The target is a PilZ domain-containing protein from Chromatiaceae.

Target sequence: MRLVTETEVSITRLASGQVITAKLINLSASGCAFHTDKVLDSGEELEILVRSPSERIEPLRRGARVARISQGESQHLVGVEFMNAED

Starting nanobody (VHH), numbered sequentially along the chain: QVQLQESGGGLVQAGGSLRLSCAASGSTSNIRAMGWYRQAPGKEREFVAAITSYGITHYRDSVKGRFTISRDNAKNTVYLQMNSLKPEDTAVYYCAATRFSGGRVYWYWGQGTQVTVSS

All structures and outcomes here are computed rather than measured, and come from assessing the interface of each predicted complex.

## T98->W

The T98->W mutant, in CDR3, is predicted to bind much more weakly than the starting design, which remains the parent. The threonine only grazes target L14, and with tryptophan there the nanobody cannot be placed reliably on the target. The indole ring is probably too large for the space beside that leucine.

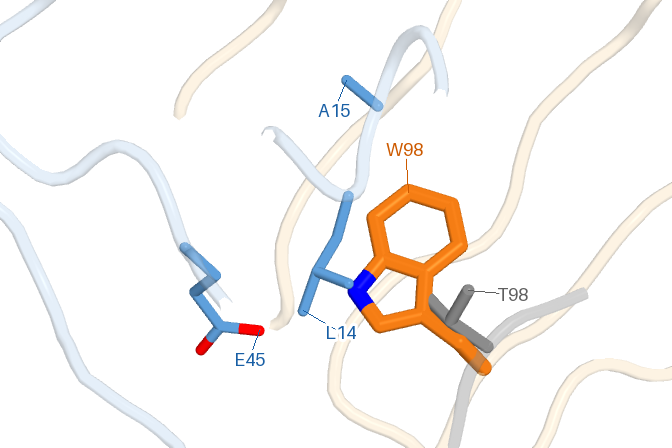
T98->W near target L14, A15 and E45, with the old side chain in gray, the new one in orange and target residues in blue. Only one of the repeated predictions is pictured each time, with dashes for its possible hydrogen bonds; some don't hold up in repeat predictions, and the text doesn't count them.

## F100->V

F100->V, also in CDR3, is disfavored by the calculation and is not kept. The parent's phenylalanine rests against target L14, E45, G63 and M83, whereas the mutant has no dependable binding pose. A short, beta-branched valine may be unable to reach across this patch.

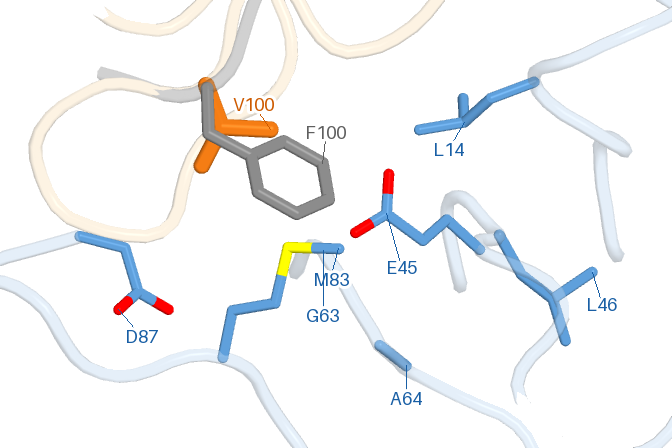
F100->V among target residues including L14, E45, G63 and M83.

## A50->W

With A50->W in CDR2, the nanobody is predicted to bind far worse, and the parent stands. The alanine methyl sits against target A15. The mutant's placement is uncertain, but such a close meeting of small side chains likely leaves no room for tryptophan.

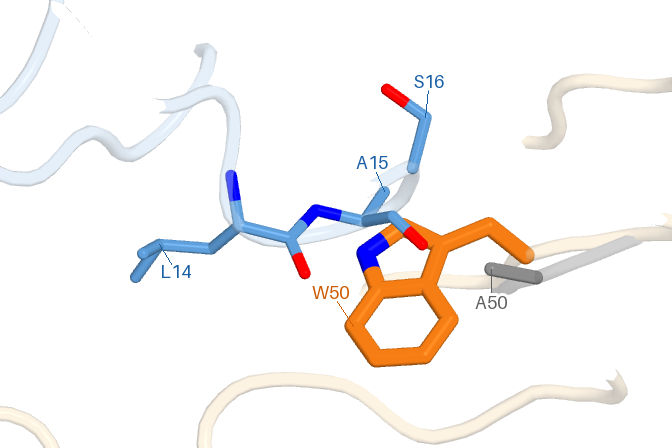
A50->W superimposed on the parent's pose, beside target L14, A15 and S16.

## H58->K

The CDR2 mutant H58->K is predicted to bind more tightly and becomes the parent. Histidine packs against target A15, while lysine instead forms a salt bridge with target D41. The new positive charge also lies near target R13, but the pairing with aspartate appears to outweigh both that repulsion and the lost packing.

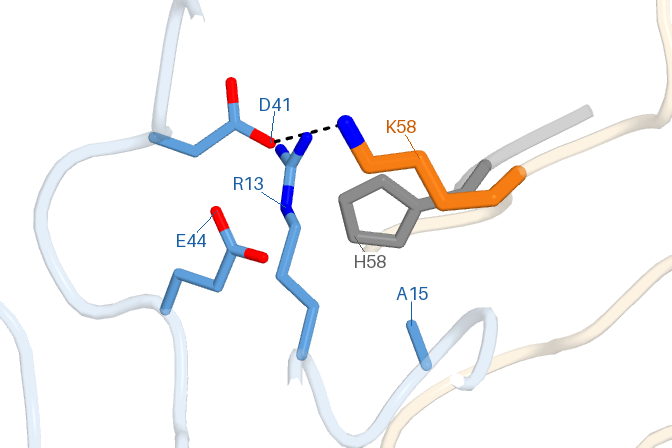
H58->K with target R13, A15, D41 and E44.

## T98->P

The calculation favors T98->P in CDR3, and it is carried forward with K58. Proline packs against target L14, which threonine only brushed. Nearby, binder R32 gains packing on target L14, binder Y37 gains it on target S16, and binder W107 regains the contact with target L14 that it had in the starting design. Binder A50 loosens its contact with target A15. The compact, nonpolar ring plausibly suits the leucine without the crowding suspected for tryptophan, and it may also stiffen the base of the loop.

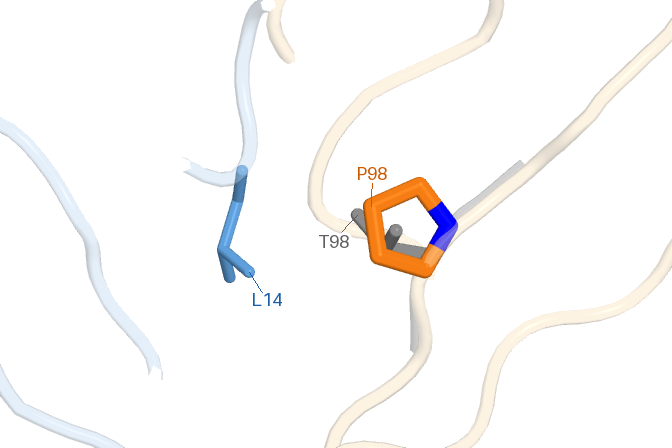
T98->P next to target L14.

## A50->L

A50->L in CDR2 is strongly disfavored by the calculation, so alanine stays. In this parent A50 makes only glancing contact with target A15, yet enlarging it leaves the complex without a reliable pose. Since leucine and tryptophan both fare badly, the position seems to need a small side chain even when its direct contact is slight.

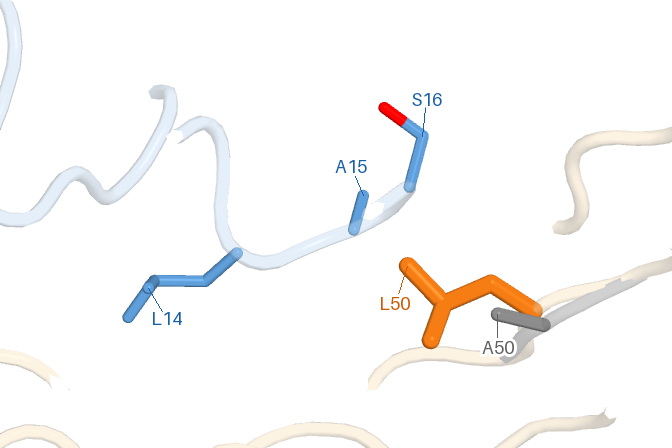
A50->L overlaid on the parent's pose, with target L14, A15 and S16.

## W107->F

The W107->F mutant, late in CDR3, is predicted to bind much more weakly and is dropped. Tryptophan lies against target L14 and G17, where the lack of a glycine side chain lets a flat ring approach the backbone. No trustworthy pose emerges for phenylalanine, whose smaller ring may be unable to cover both residues.

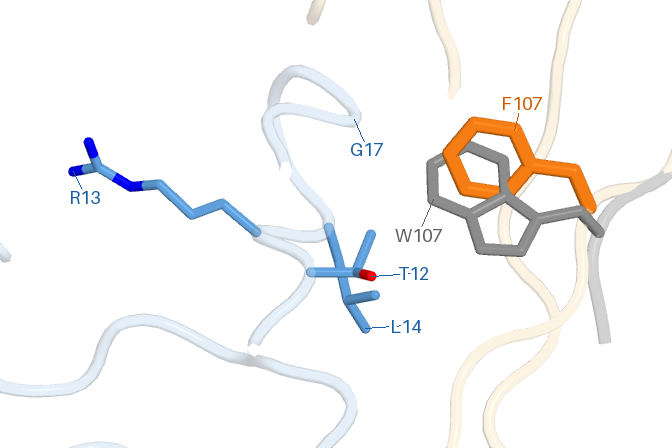
W107->F placed on the parent's pose, near target T12, R13, L14 and G17.

## W107->R

Making W107->R at the same site gives a nanobody predicted to bind far worse than the parent, which keeps its tryptophan. A flexible, charged side chain replaces the ring that covered target L14 and G17, and the binding mode becomes uncertain. Together with the phenylalanine result, this suggests that the broad indole surface is what matters.

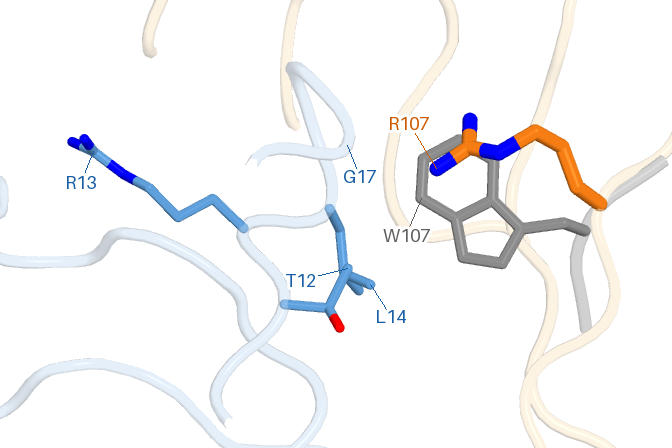
W107->R alongside target T12, R13, L14 and G17.

## F100->R

The calculation strongly disfavors F100->R in CDR3, and the parent is unchanged. Here the phenylalanine contacts target G63 and M83, while the mutant cannot be positioned with confidence. Arginine has the length that valine lacks, but its charge is probably a poor match for the nonpolar methionine.

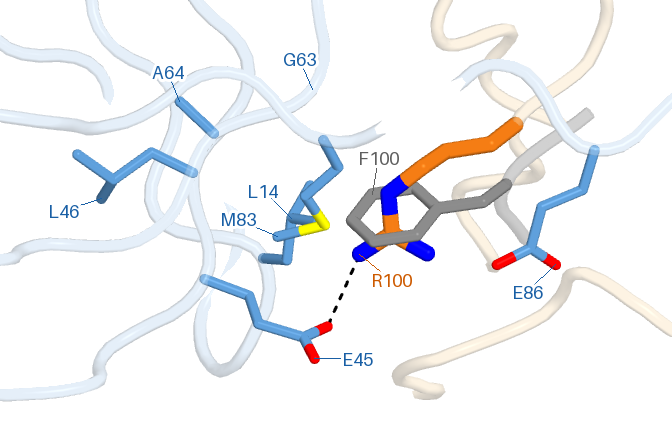
F100->R with surrounding target residues, including L14, G63, M83 and E86.

## R104->K

R104->K in CDR3 is predicted to bind about as well as the parent and is not adopted. Both side chains only skim target R61 and G63. The mutation preserves the positive charge and these marginal contacts, which fits the lack of an effect.

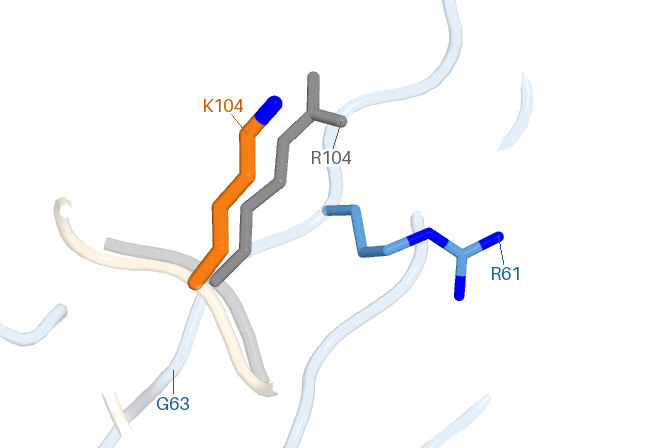
R104->K beside target R61 and G63.

## N30->H

Predicted binding is essentially unchanged by N30->H in CDR1, so asparagine is retained. It lightly touches target E86, whereas histidine makes no persistent contact with the target. That light touch apparently contributes little.

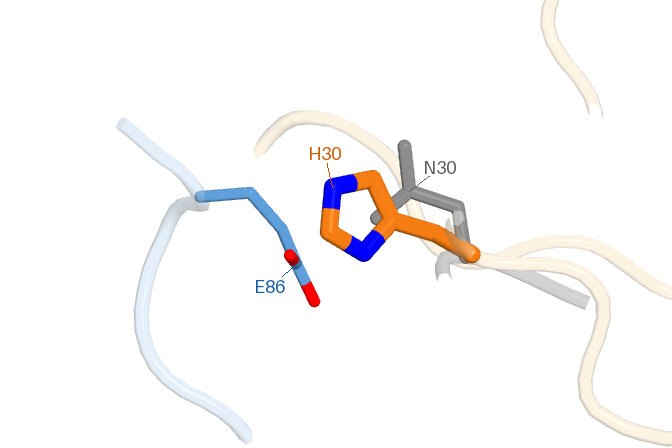
N30->H near target E86.

## G103->E

The CDR3 mutant G103->E is predicted to bind far more weakly and is set aside. The glycine backbone hydrogen bonds to target R62 and to the backbone of target G63, both in a strand. With glutamate, the pose is poorly defined. A side chain here may block the close approach to the strand, or prevent a loop conformation that glycine adopts easily.

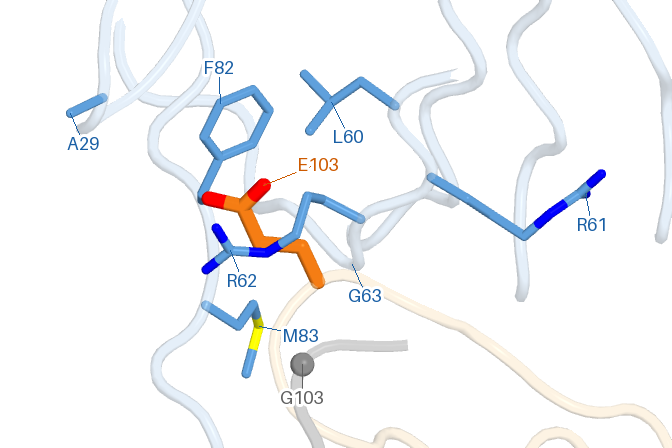
G103->E superimposed on the parent's pose, with target residues including R61, R62, G63 and M83.

## R32->K

R32->K in CDR1 is heavily disfavored by the calculation, and arginine stays. R32 packs against target L14 and forms a salt bridge with target E45, despite lying near the positive target R65. Lysine keeps the charge but yields no reliable complex. The flat guanidinium group, able to donate several hydrogen bonds, may combine packing and charge pairing in a way that an amine cannot.

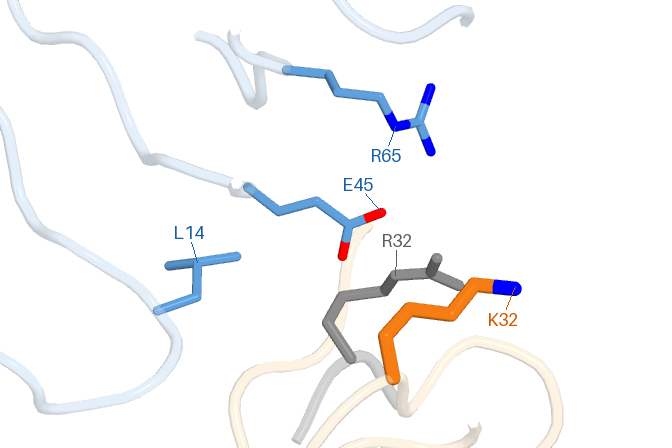
R32->K overlaid on the parent's pose, with target L14, E45 and R65.

## N30->T

With N30->T in CDR1, the nanobody is predicted to bind much worse, and the mutation is discarded. Asparagine only grazes target E86, and the mutant has no well-defined pose. The contacts do not explain this result, because histidine gave up the same contact at no apparent cost.

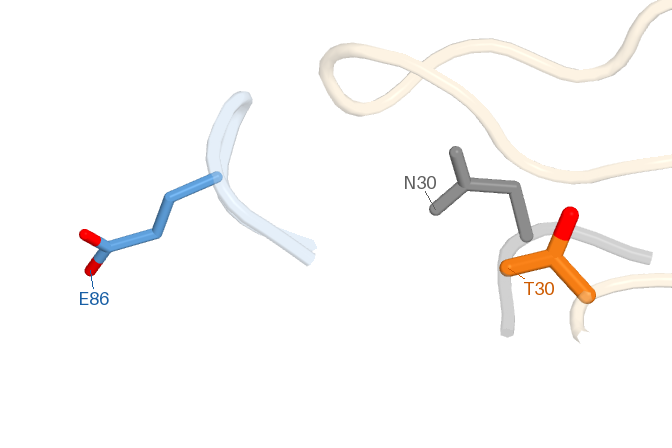
N30->T beside target E86.

## T52->V

The calculation is about neutral on T52->V in CDR2, so the parent keeps threonine. The two similarly shaped residues both pack against target A15, although in the mutant binder Y54 no longer rests on target E45. The threonine hydroxyl seems dispensable.

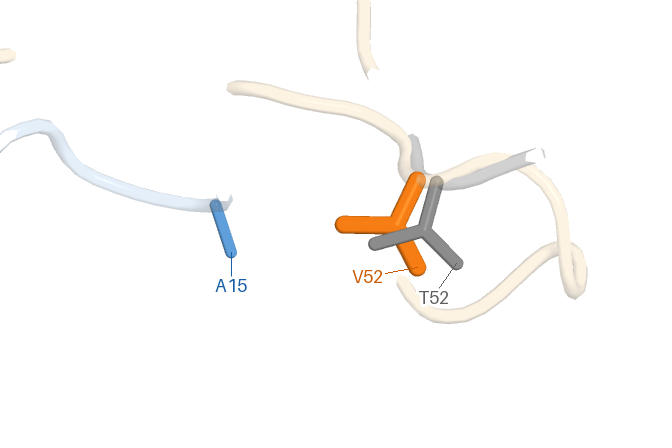
T52->V next to target A15.

## F100->L

F100->L in CDR3 is predicted to bind better and is kept. Phenylalanine contacts target G63 and M83, while leucine keeps M83 and trades G63 for target N84 and A85. In addition, binder N30 now packs against target A85, and the backbone of binder G103 gains a hydrogen bond to target N84. Leucine is longer than valine, uncharged unlike arginine, and less bulky than phenylalanine, which may let the target's C-terminal segment settle against CDR3.

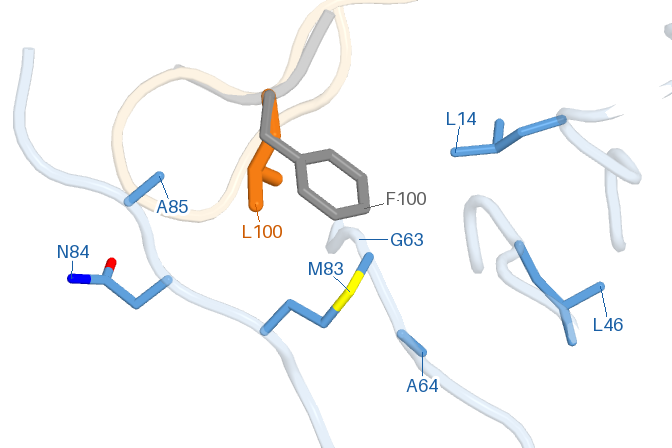
F100->L among target residues including G63, M83, N84 and A85.

## The resulting design and the target's preferences

The best design in the series carries H58->K + T98->P + F100->L. It is predicted to bind much more tightly than the starting nanobody, and its interface is modelled with confidence.

Final sequence: QVQLQESGGGLVQAGGSLRLSCAASGSTSNIRAMGWYRQAPGKEREFVAAITSYGITKYRDSVKGRFTISRDNAKNTVYLQMNSLKPEDTAVYYCAAPRLSGGRVYWYWGQGTQVTVSS

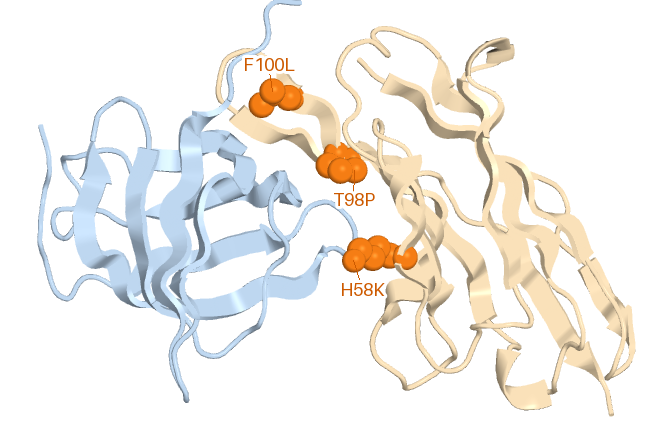
The whole final complex, with the target in pale blue, the binder in pale orange and the side chains changed by H58->K + T98->P + F100->L as orange spheres.

The predictions favor a binder that surrounds target L14, as binder R32, P98, V105 and W107 do here. The preferred side chains are a compact proline at 98, a full indole at 107, and an arginine at 32 that also pairs with target E45. Along the same target loop, framework residues Y37 and F47 contact target S16. In CDR2, position 50 does best small, and a lysine at 58 reaches target D41.

On the target's other contact patch, the calculation favors leucine at binder position 100, against target M83 to A85, and glycine at 103, whose backbone bonds to target R62, G63 and N84. Binder R99 and S101 also engage target D87, and binder G102 pairs backbone to backbone with target A85, though no mutant tests these three positions.

The changes to avoid, according to the predictions, are bulky residues at binder position 50, tryptophan at 98, valine or arginine at 100, glutamate at 103 and arginine at 107. Conservative mutations need care as well: R104->K, T52->V and N30->H are tolerated, but R32->K, W107->F and N30->T are all predicted to weaken binding greatly.